Q: The target is a DsbA family protein from Oscillatoria sp. FACHB-1407.

Target sequence: MTVAQLVVPVSEWDHILGSRSATVTLLEYGNYESPRCKEVHHTIKTIQKRDDRPFSFVFRHFPLTAIHPMAQHAAETAEAAAAQGYFWEVHDYLFEQQHYRGNGKLLRFAASLGLDVDRFEREVAEHLYAERVKADIQSGIASGVNGIPTLFINSIRHDGLWDLESLQTAIASYRRP

Starting minibinder: IDFSKKTDPSPEDELAYAFMQLFYIELLDKANAAGGTKKAKKYYRNIYKKGRKELKKYIEERQ

Predicted starting complex, target first:
């Protein structure tokens, strides 16, 4: 049996959280509208908060607007924030806040970070980052992503569970010689 | 959508939705190429909605 591997390697074009010198990289294909991806988000945040053994985290977009109606919009929103240096702050907001659409909460949050809100809104409305999101989707399909979340640890697909214990154990296994 | 009746898609269904997502992005590009007007956006949005409806019907018939 061939182990599924990441076809498009992590590069400087990725959004990377944590130390680039870490020996373990966790990569996720996901979207902000998936309840399963929200569970993984909380697990990752817990591990990062509790664990002084660094790993780097990469998030790649895999919106499925046909079943998660706002998933493409959320992905483009995160990229518009990334263009102003605030990918991870908006990434966390999009997973952690519910009912933020149409009530100004997201825009007030963006303003509180110091984003140029007019630029932010315009770039999302114009779909300026749709091609970046498309590239992430294509890279996922090429790597055999057929569902979300899909996790790779050091470029190897993680087919196990993503609860706290399971994911910590999987990450730890890659730290061993 | 009725959360009490929603089931998780199979891997094959999610891959179909992934290809549908590439189609959606292509339609966004076509709307922009047509001038990005409200009329153009509505035209391509309606094409997407028809395709999505047919895909969901196909998936439901397999279940």
């Amino acid at each position: 049996m061939t182990v599924a591997q990441l076809v498009v390697p992590v590069s400087e074009w990725d959004h990377i959280l944590g130390s680039r010198s870490a020996t373990v990289t966790l990569l996720e294909y996901g979207n902000y509208e998936s309840p399963r991806c929200k569970e993984v988000h909380h697990t990752i945040k817990t591990i990062q908060k509790r664990d002084d053994r660094p790993f780097s985290f990469v998030f790649r977009h895999f919106p499925l607007t046909a079943i998660h109606p706002m998933a493409q919009h959320a992905a483009e929103t995160a990229e518009a924030a990334a263009a102003q240096g605030y990918f991870w702050e908006v990434h966390d907001y999009l997973f952690e806040q519910q009912h933020y659409r149409g009530n100004g909460k997201l825009l007030r949050f963006a303003a509180s970070l110091g984003l140029d809100v007019d630029r932010f809104e315009r770039e999302v409305a114009e779909h300026l980052y749709a091609e970046r999101v498309k590239a992430d989707i294509q890279s996922g399909i090429a790597s055999g992503v057929n569902g979300i979340p899909t996790l790779f640890i050091n470029s190897i697909r993680h087919d196990g569970l993503w609860d706290l214990e399971s994911l910590q154990t999987a990450i730890a296994s890659y730290r061993r010689p | 959508i009725d959360f009490s009746k929603k089931t998780d898609p199979s891997p094959e269904d999610e891959l179909a939705y992934a290809f549908m997502q590439l189609f959606y992005i292509e339609l966004l590009d076509k709307a922009n190429a047509a001038g990005g007007t409200k009329k153009a956006k509505k035209y391509y949005r309606n094409i997407y909605k028809k395709g999505r409806k047919e895909l969901k019907k196909y998936i439901e018939e397999r279940q």

A: Every structure and binding effect discussed here is predicted by computation rather than measured.

Q: Round one makes the binder replacements p.Asp8Glu/p.Tyr17Leu/p.Asn32Asp. What happens?

A: Predicted affinity falls sharply, so the start remains the running best. Originally, Asp8 in the binder's N-terminal loop forms a salt bridge with target Arg36. On helix 1, Tyr17 rests against target Ala66 and Ile67, and Asn32 hydrogen-bonds to the backbone of target Glu126. The variant cannot be placed reliably, leaving the cause unresolved.

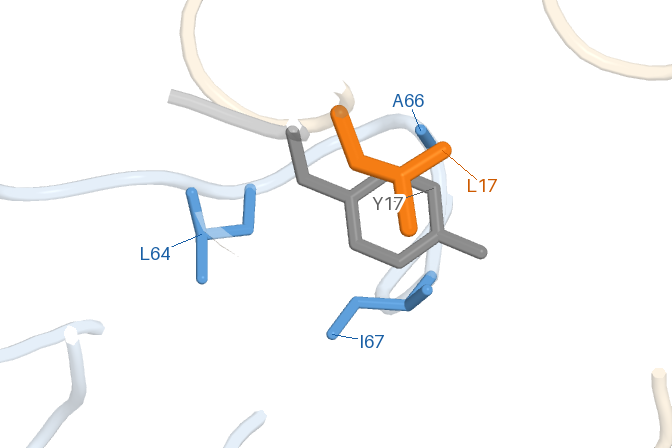
Replacement p.Tyr17Leu is overlaid on the earlier pose, with the old side chain gray, the new orange, and target Leu64, Ala66 and Ile67 blue. In every panel, a dashed line is a polar contact in that particular model; a bond that most other predictions lack is treated as absent in the text.

Q: What about p.Glu14Phe, on helix 1?

A: It ranks far higher and becomes the running best. Glu14 lies against target Gly147 and hydrogen-bonds to the Ile148 backbone. Phenylalanine gives up that bond but contacts target Phe62 and the whole stretch from Val145 to Ile148. These largely nonpolar loops probably suit an aromatic ring better than a carboxylate, which is costly to bury. Binder Pro9 also gains contact with target Leu64 and Ile67.

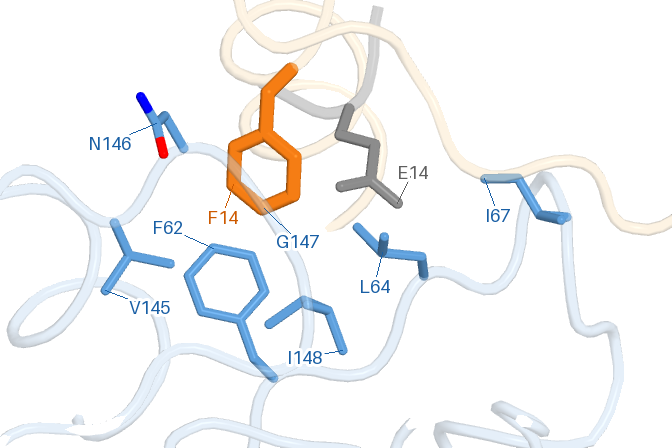
Replacement p.Glu14Phe is shown with target Phe62, Leu64, Ile67 and Val145 through Ile148.

Q: How does p.Lys6Glu/p.Asn32Ser/p.Gly51Lys compare?

A: It ranks about level and is not kept. In the binder's loop, Lys6 contacts target His68, whereas Glu6 only grazes target Arg36. Ser32 loses the bond to target Glu126, and position 51 on helix 2 makes no lasting contact either way. The lost interactions appear dispensable.

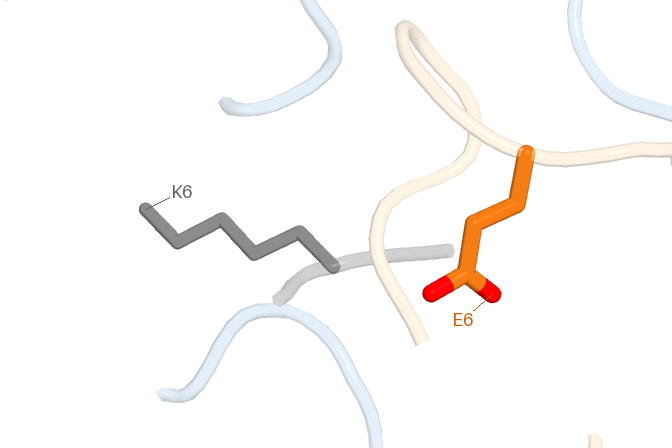
Replacement p.Lys6Glu is shown with the old binder overlaid on the new pose and no target residue close enough to draw.

Q: And p.Ile25Val, on helix 1?

A: The calculation strongly disfavors it, so Ile25 stays. Isoleucine reaches Gln72, Ala130 and Lys134 on the target's helices, while valine retains only Ala130. Binder Asn32 loses its hydrogen bond too. Valine is just one carbon smaller, which suggests that this site needs close filling.

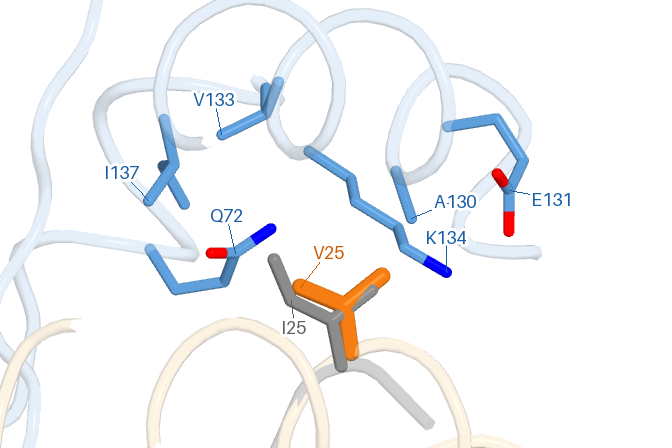
Target Gln72, Ala130 and Lys134 appear around p.Ile25Val.

Q: What does p.Tyr17Leu do alone?

A: Predicted affinity hardly moves, and the running best stands. Both side chains rest on target Ile67, so an aliphatic group seems sufficient. This hints that Leu17 alone does not explain round one, although the background now includes Phe14.

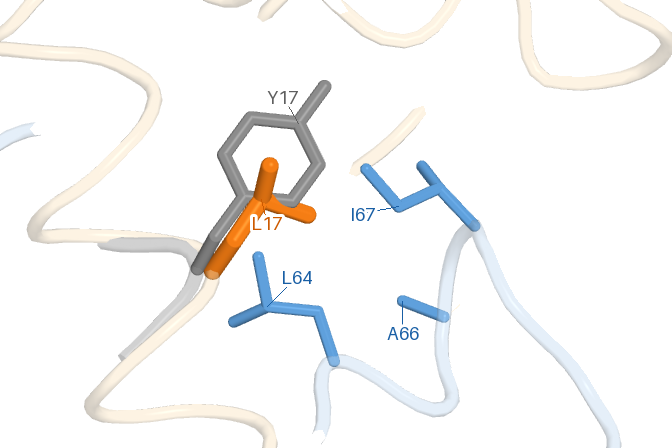
Replacement p.Tyr17Leu is drawn beside target Leu64, Ala66 and Ile67.

Q: How does p.Pro9Phe/p.Asp29Asn/p.Asn32Lys fare?

A: It comes out about even in the prediction and is set aside. Phe9 keeps target Ile67 but loses Leu64. On helix 1, Asp29 sits near the like-charged target Glu131, and Asn29 turns that encounter into a hydrogen bond, while Lys32 loses the bond to target Glu126. These changes may cancel, or each may matter little.

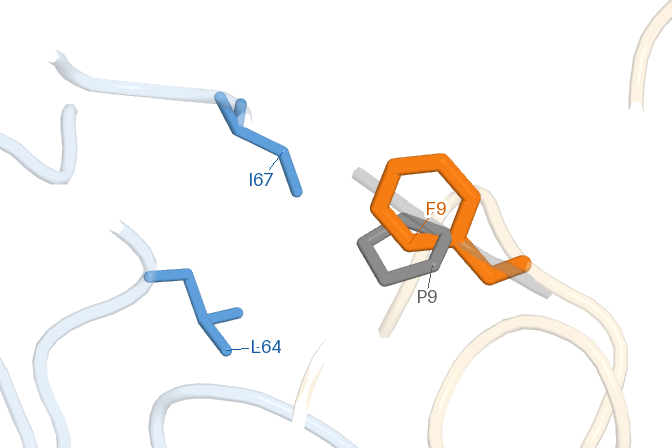
Replacement p.Pro9Phe appears with target Leu64 and Ile67.

Q: What comes of p.Leu15Met/p.Ile25Met/p.Tyr48Ile?

A: By the model, this variant is much less likely to bind, and it is dropped. Met15 on helix 1 keeps target Ile141 and adds Asn146. Met25 trades target Gln72 for Val133. On helix 2, Ile48 lacks the hydroxyl that lets tyrosine bond to the backbone of target Ala66. The lost Gln72 contact echoes the valine result, but no single replacement can be blamed.

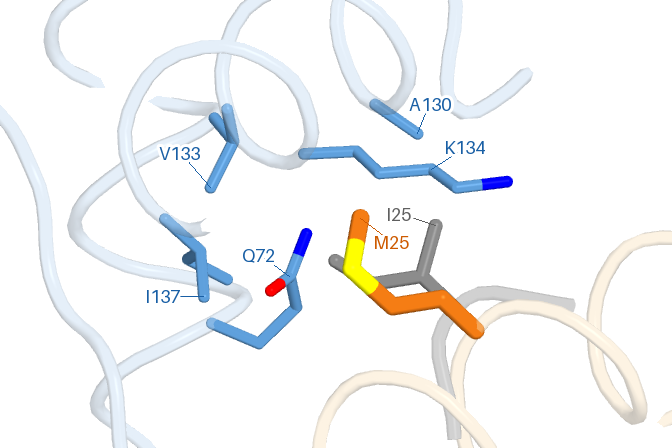
Replacement p.Ile25Met is shown among target Gln72, Ala130, Val133 and Lys134.

Q: And p.Pro9Phe by itself?

A: The ranking is essentially unchanged, as is the running best. Proline touches target Leu64 and Ile67, but phenylalanine touches only Ile67, and binder Arg52 loses its bond to the target Ala66 backbone. The larger ring brings no evident benefit alone.

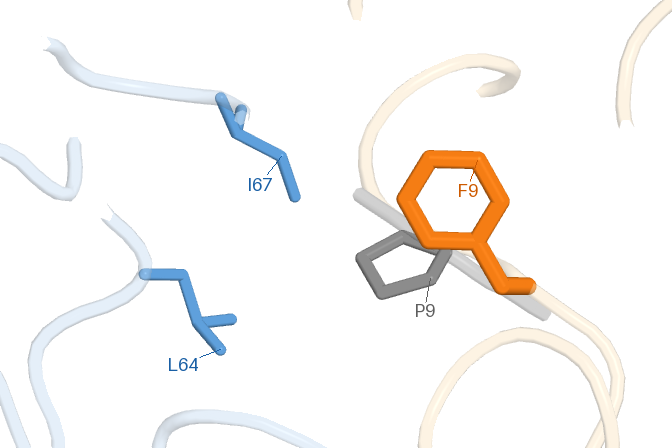
Target Leu64 and Ile67 are drawn beside p.Pro9Phe.

Q: What about p.Pro9Phe/p.Tyr17Leu/p.Lys56Leu?

A: This comes out ahead in the prediction, and all three replacements enter the running best. Phe9 and Leu17 both contact target Ile67. On helix 2, Lys56 has no stable partner, whereas Leu56 brushes target Ala66 and Ile67. Binder Ser4 gains a backbone hydrogen bond with target His68, and binder Thr7 meets target Arg36 as Asp8 loses its salt bridge. A nonpolar cluster around Ile67 may explain the gain. The first two replacements are neutral separately, but Leu56 is not tested alone, so the benefit could require the combination.

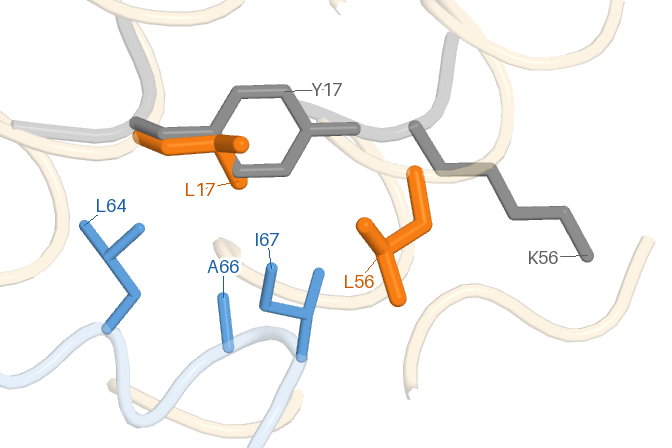
Replacements p.Tyr17Leu/p.Lys56Leu appear with target Leu64, Ala66 and Ile67.

Q: How does p.Ser4Arg do, in the loop?

A: The calculation has no real preference, so Ser4 stays. Its backbone bond with target His68 gives way to glancing contacts, including one with target Glu33. Arginine apparently finds no firm charge partner there.

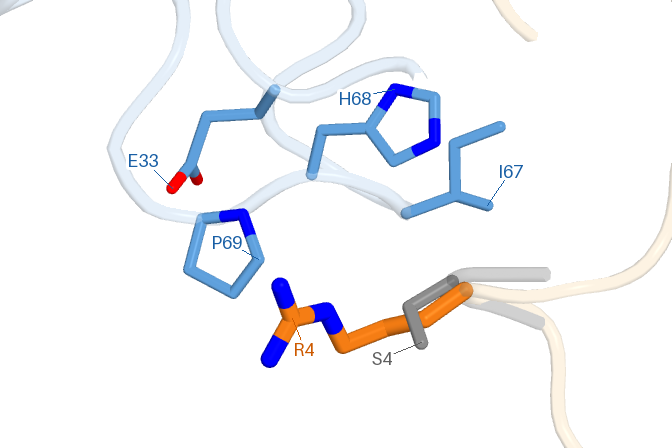
Replacement p.Ser4Arg is shown near target Glu33, Ile67, His68 and Pro69.

Q: What follows from p.Phe14Ile/p.Ala18Arg/p.Asn32Ser?

A: Predicted affinity falls steeply, and the variant is discarded. The binder shifts, leaving none of these positions in stable contact. Beforehand, Phe14 spreads across the target's loops and Ala18, a helical turn away, fits against target Phe62 and Ile141. Losing the ring or forcing a long, charged arginine into that nonpolar spot could each dislodge the helix. Ser32, tolerated in round three, is a less likely cause.

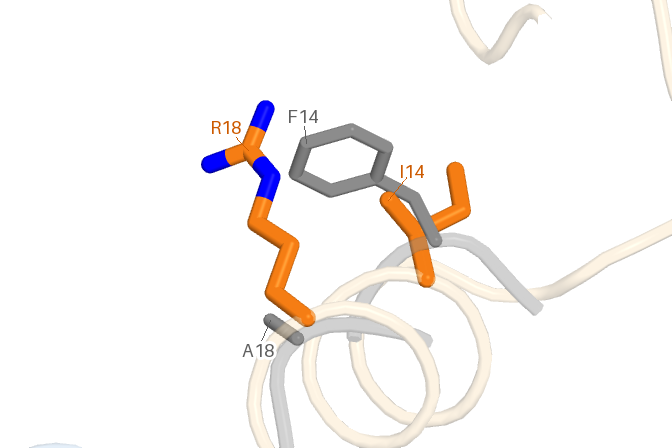
Replacements p.Phe14Ile/p.Ala18Arg are shown with the old binder overlaid on the new pose and no target residue within drawing distance.

Q: And p.Leu28Met, on helix 1?

A: It ranks about the same and is not adopted. Either residue leans on target His127, suggesting some freedom in nonpolar shape. A few contacts elsewhere disappear, including binder Ile25 with target Ala130, at no clear cost.

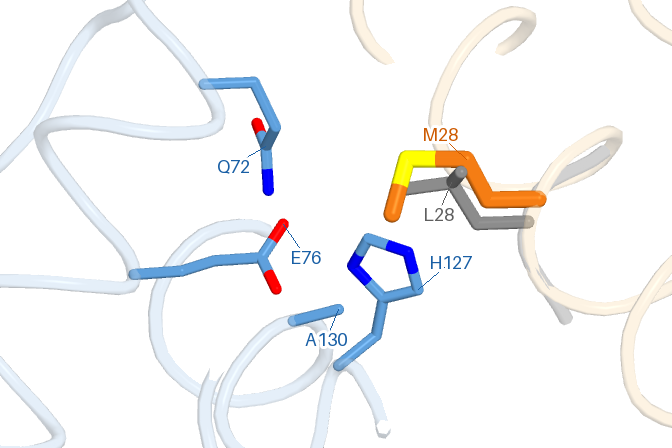
Target Gln72, Glu76, His127 and Ala130 accompany p.Leu28Met.

Q: Where does p.Phe14Ser/p.Leu17Ile/p.Ile25Asn land?

A: It comes out far behind in the prediction, so the running best holds. Of the broad target patch under Phe14, serine retains only Asn146. Ile17 keeps target Ile67 and adds Leu64. Asn25 hydrogen-bonds to target Gln72 and still meets Lys134, but loses Ala130. Reduced nonpolar packing at binder positions 14 and 25 is the likely cause, though their shares cannot be separated.

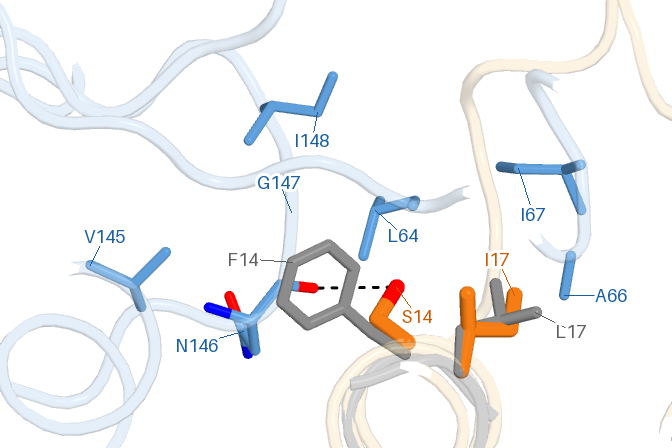
Replacements p.Phe14Ser/p.Leu17Ile are drawn with target Leu64, Ile67 and Val145 through Ile148.

Q: What does p.Asn32Lys do alone?

A: Predicted affinity holds steady, and Asn32 stays. Lysine only skims target Glu126 and His127, so asparagine's bond to the Glu126 backbone seems to contribute little.

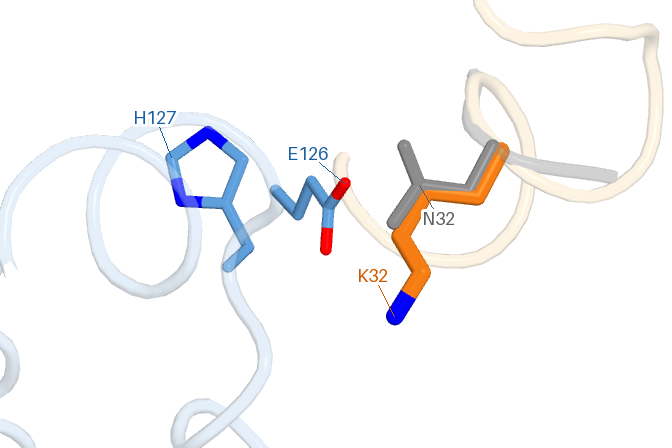
Replacement p.Asn32Lys appears beside target Glu126 and His127.

Q: How about p.Thr7Asp, in the loop?

A: By the model, it is about as likely to bind, and Thr7 is retained. Aspartate still lies against target Arg36, exchanging threonine's hydrogen bond for a salt bridge. The cost of stripping water from the charges may offset their attraction.

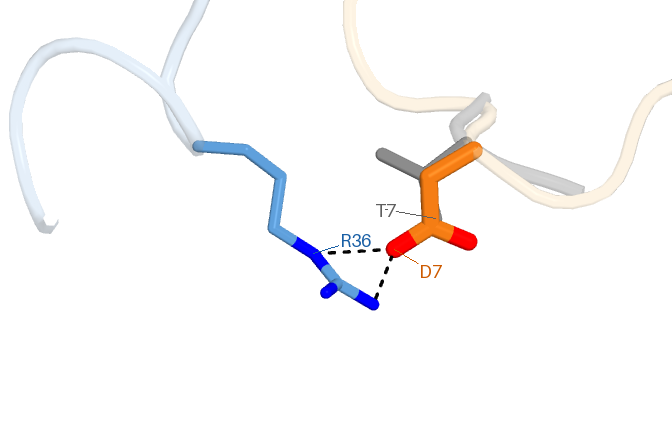
Replacement p.Thr7Asp is shown with target Arg36.

Q: And p.Asn32Arg?

A: It ranks level with the running best and is left out. Like lysine, arginine loses the backbone bond and only brushes target Glu126 and His127. A nearby opposite charge does not guarantee a salt bridge.

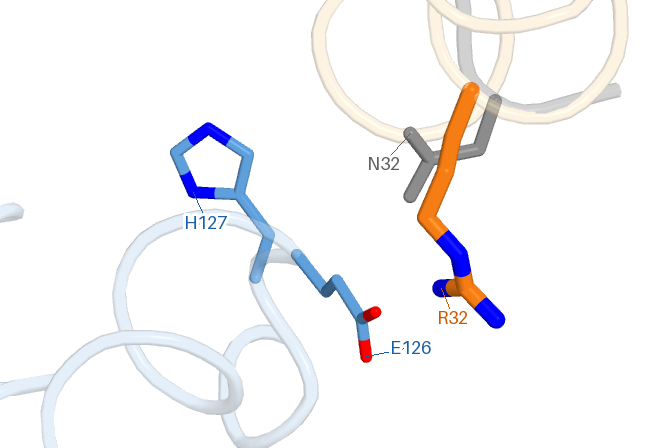
Target Glu126 and His127 are drawn near p.Asn32Arg.

Q: What happens with p.Ala16Leu/p.Leu28Met/p.Asp29Ser?

A: The calculation neither favors nor disfavors it, so nothing carries forward. Position 16 on helix 1 has no persistent target contact either way, and Met28 preserves the contact with target His127. Ser29 removes the negative charge near target Glu131, but as in round six, that repulsion seems minor.

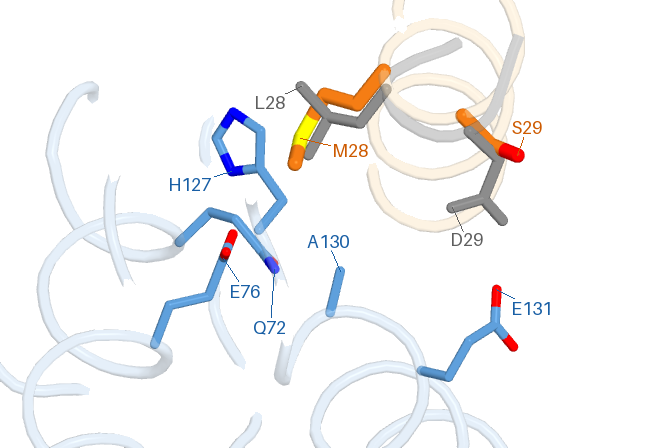
Replacements p.Leu28Met/p.Asp29Ser appear with target His127, Ala130 and Glu131.

Q: Which design is best overall?

A: The round nine design, carrying p.Pro9Phe/p.Glu14Phe/p.Tyr17Leu/p.Lys56Leu. It ranks far higher than the start, and its interface is predicted with confidence.

Final sequence: IDFSKKTDFSPEDFLALAFMQLFYIELLDKANAAGGTKKAKKYYRNIYKKGRKELLKYIEERQ

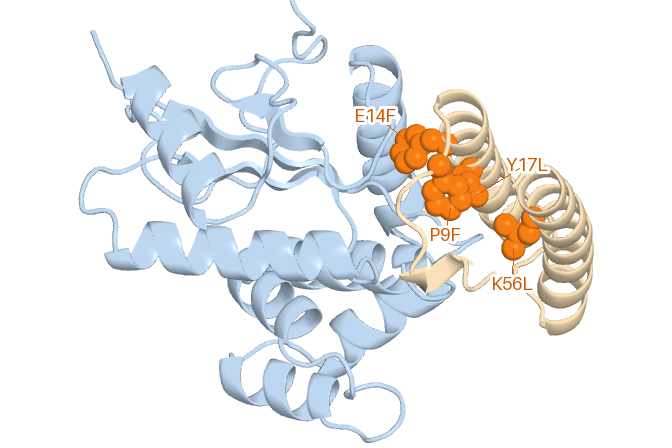
The final complex shows the target in pale blue and the binder in pale orange, with side chains that differ from the start as orange spheres.

Q: What does this target want from a binder?

A: The predictions chiefly favor well-fitted nonpolar side chains along helix 1. The clearest cases are phenylalanine at 14, against target Phe62 and Val145 through Ile148, and isoleucine at 25, between target Gln72, Ala130 and Lys134. A small residue probably suits position 18. Binder Phe9, Leu17 and Leu56 are favored as a group around target Ile67.

The modelled interface also has polar support: binder Gln21 hydrogen-bonds to target Thr65 and Gln72, and binder Tyr48 and Arg52 to the target Ala66 backbone, though no round isolates their value.

The predictions argue against shortening Ile25 or returning to glutamate at 14. Less certainly, because those replacements come in groups, they disfavor smaller residues at 14, arginine at 18, and methionine or asparagine at 25. Matching charges at binder positions 4, 7 and 32 brings no predicted gain.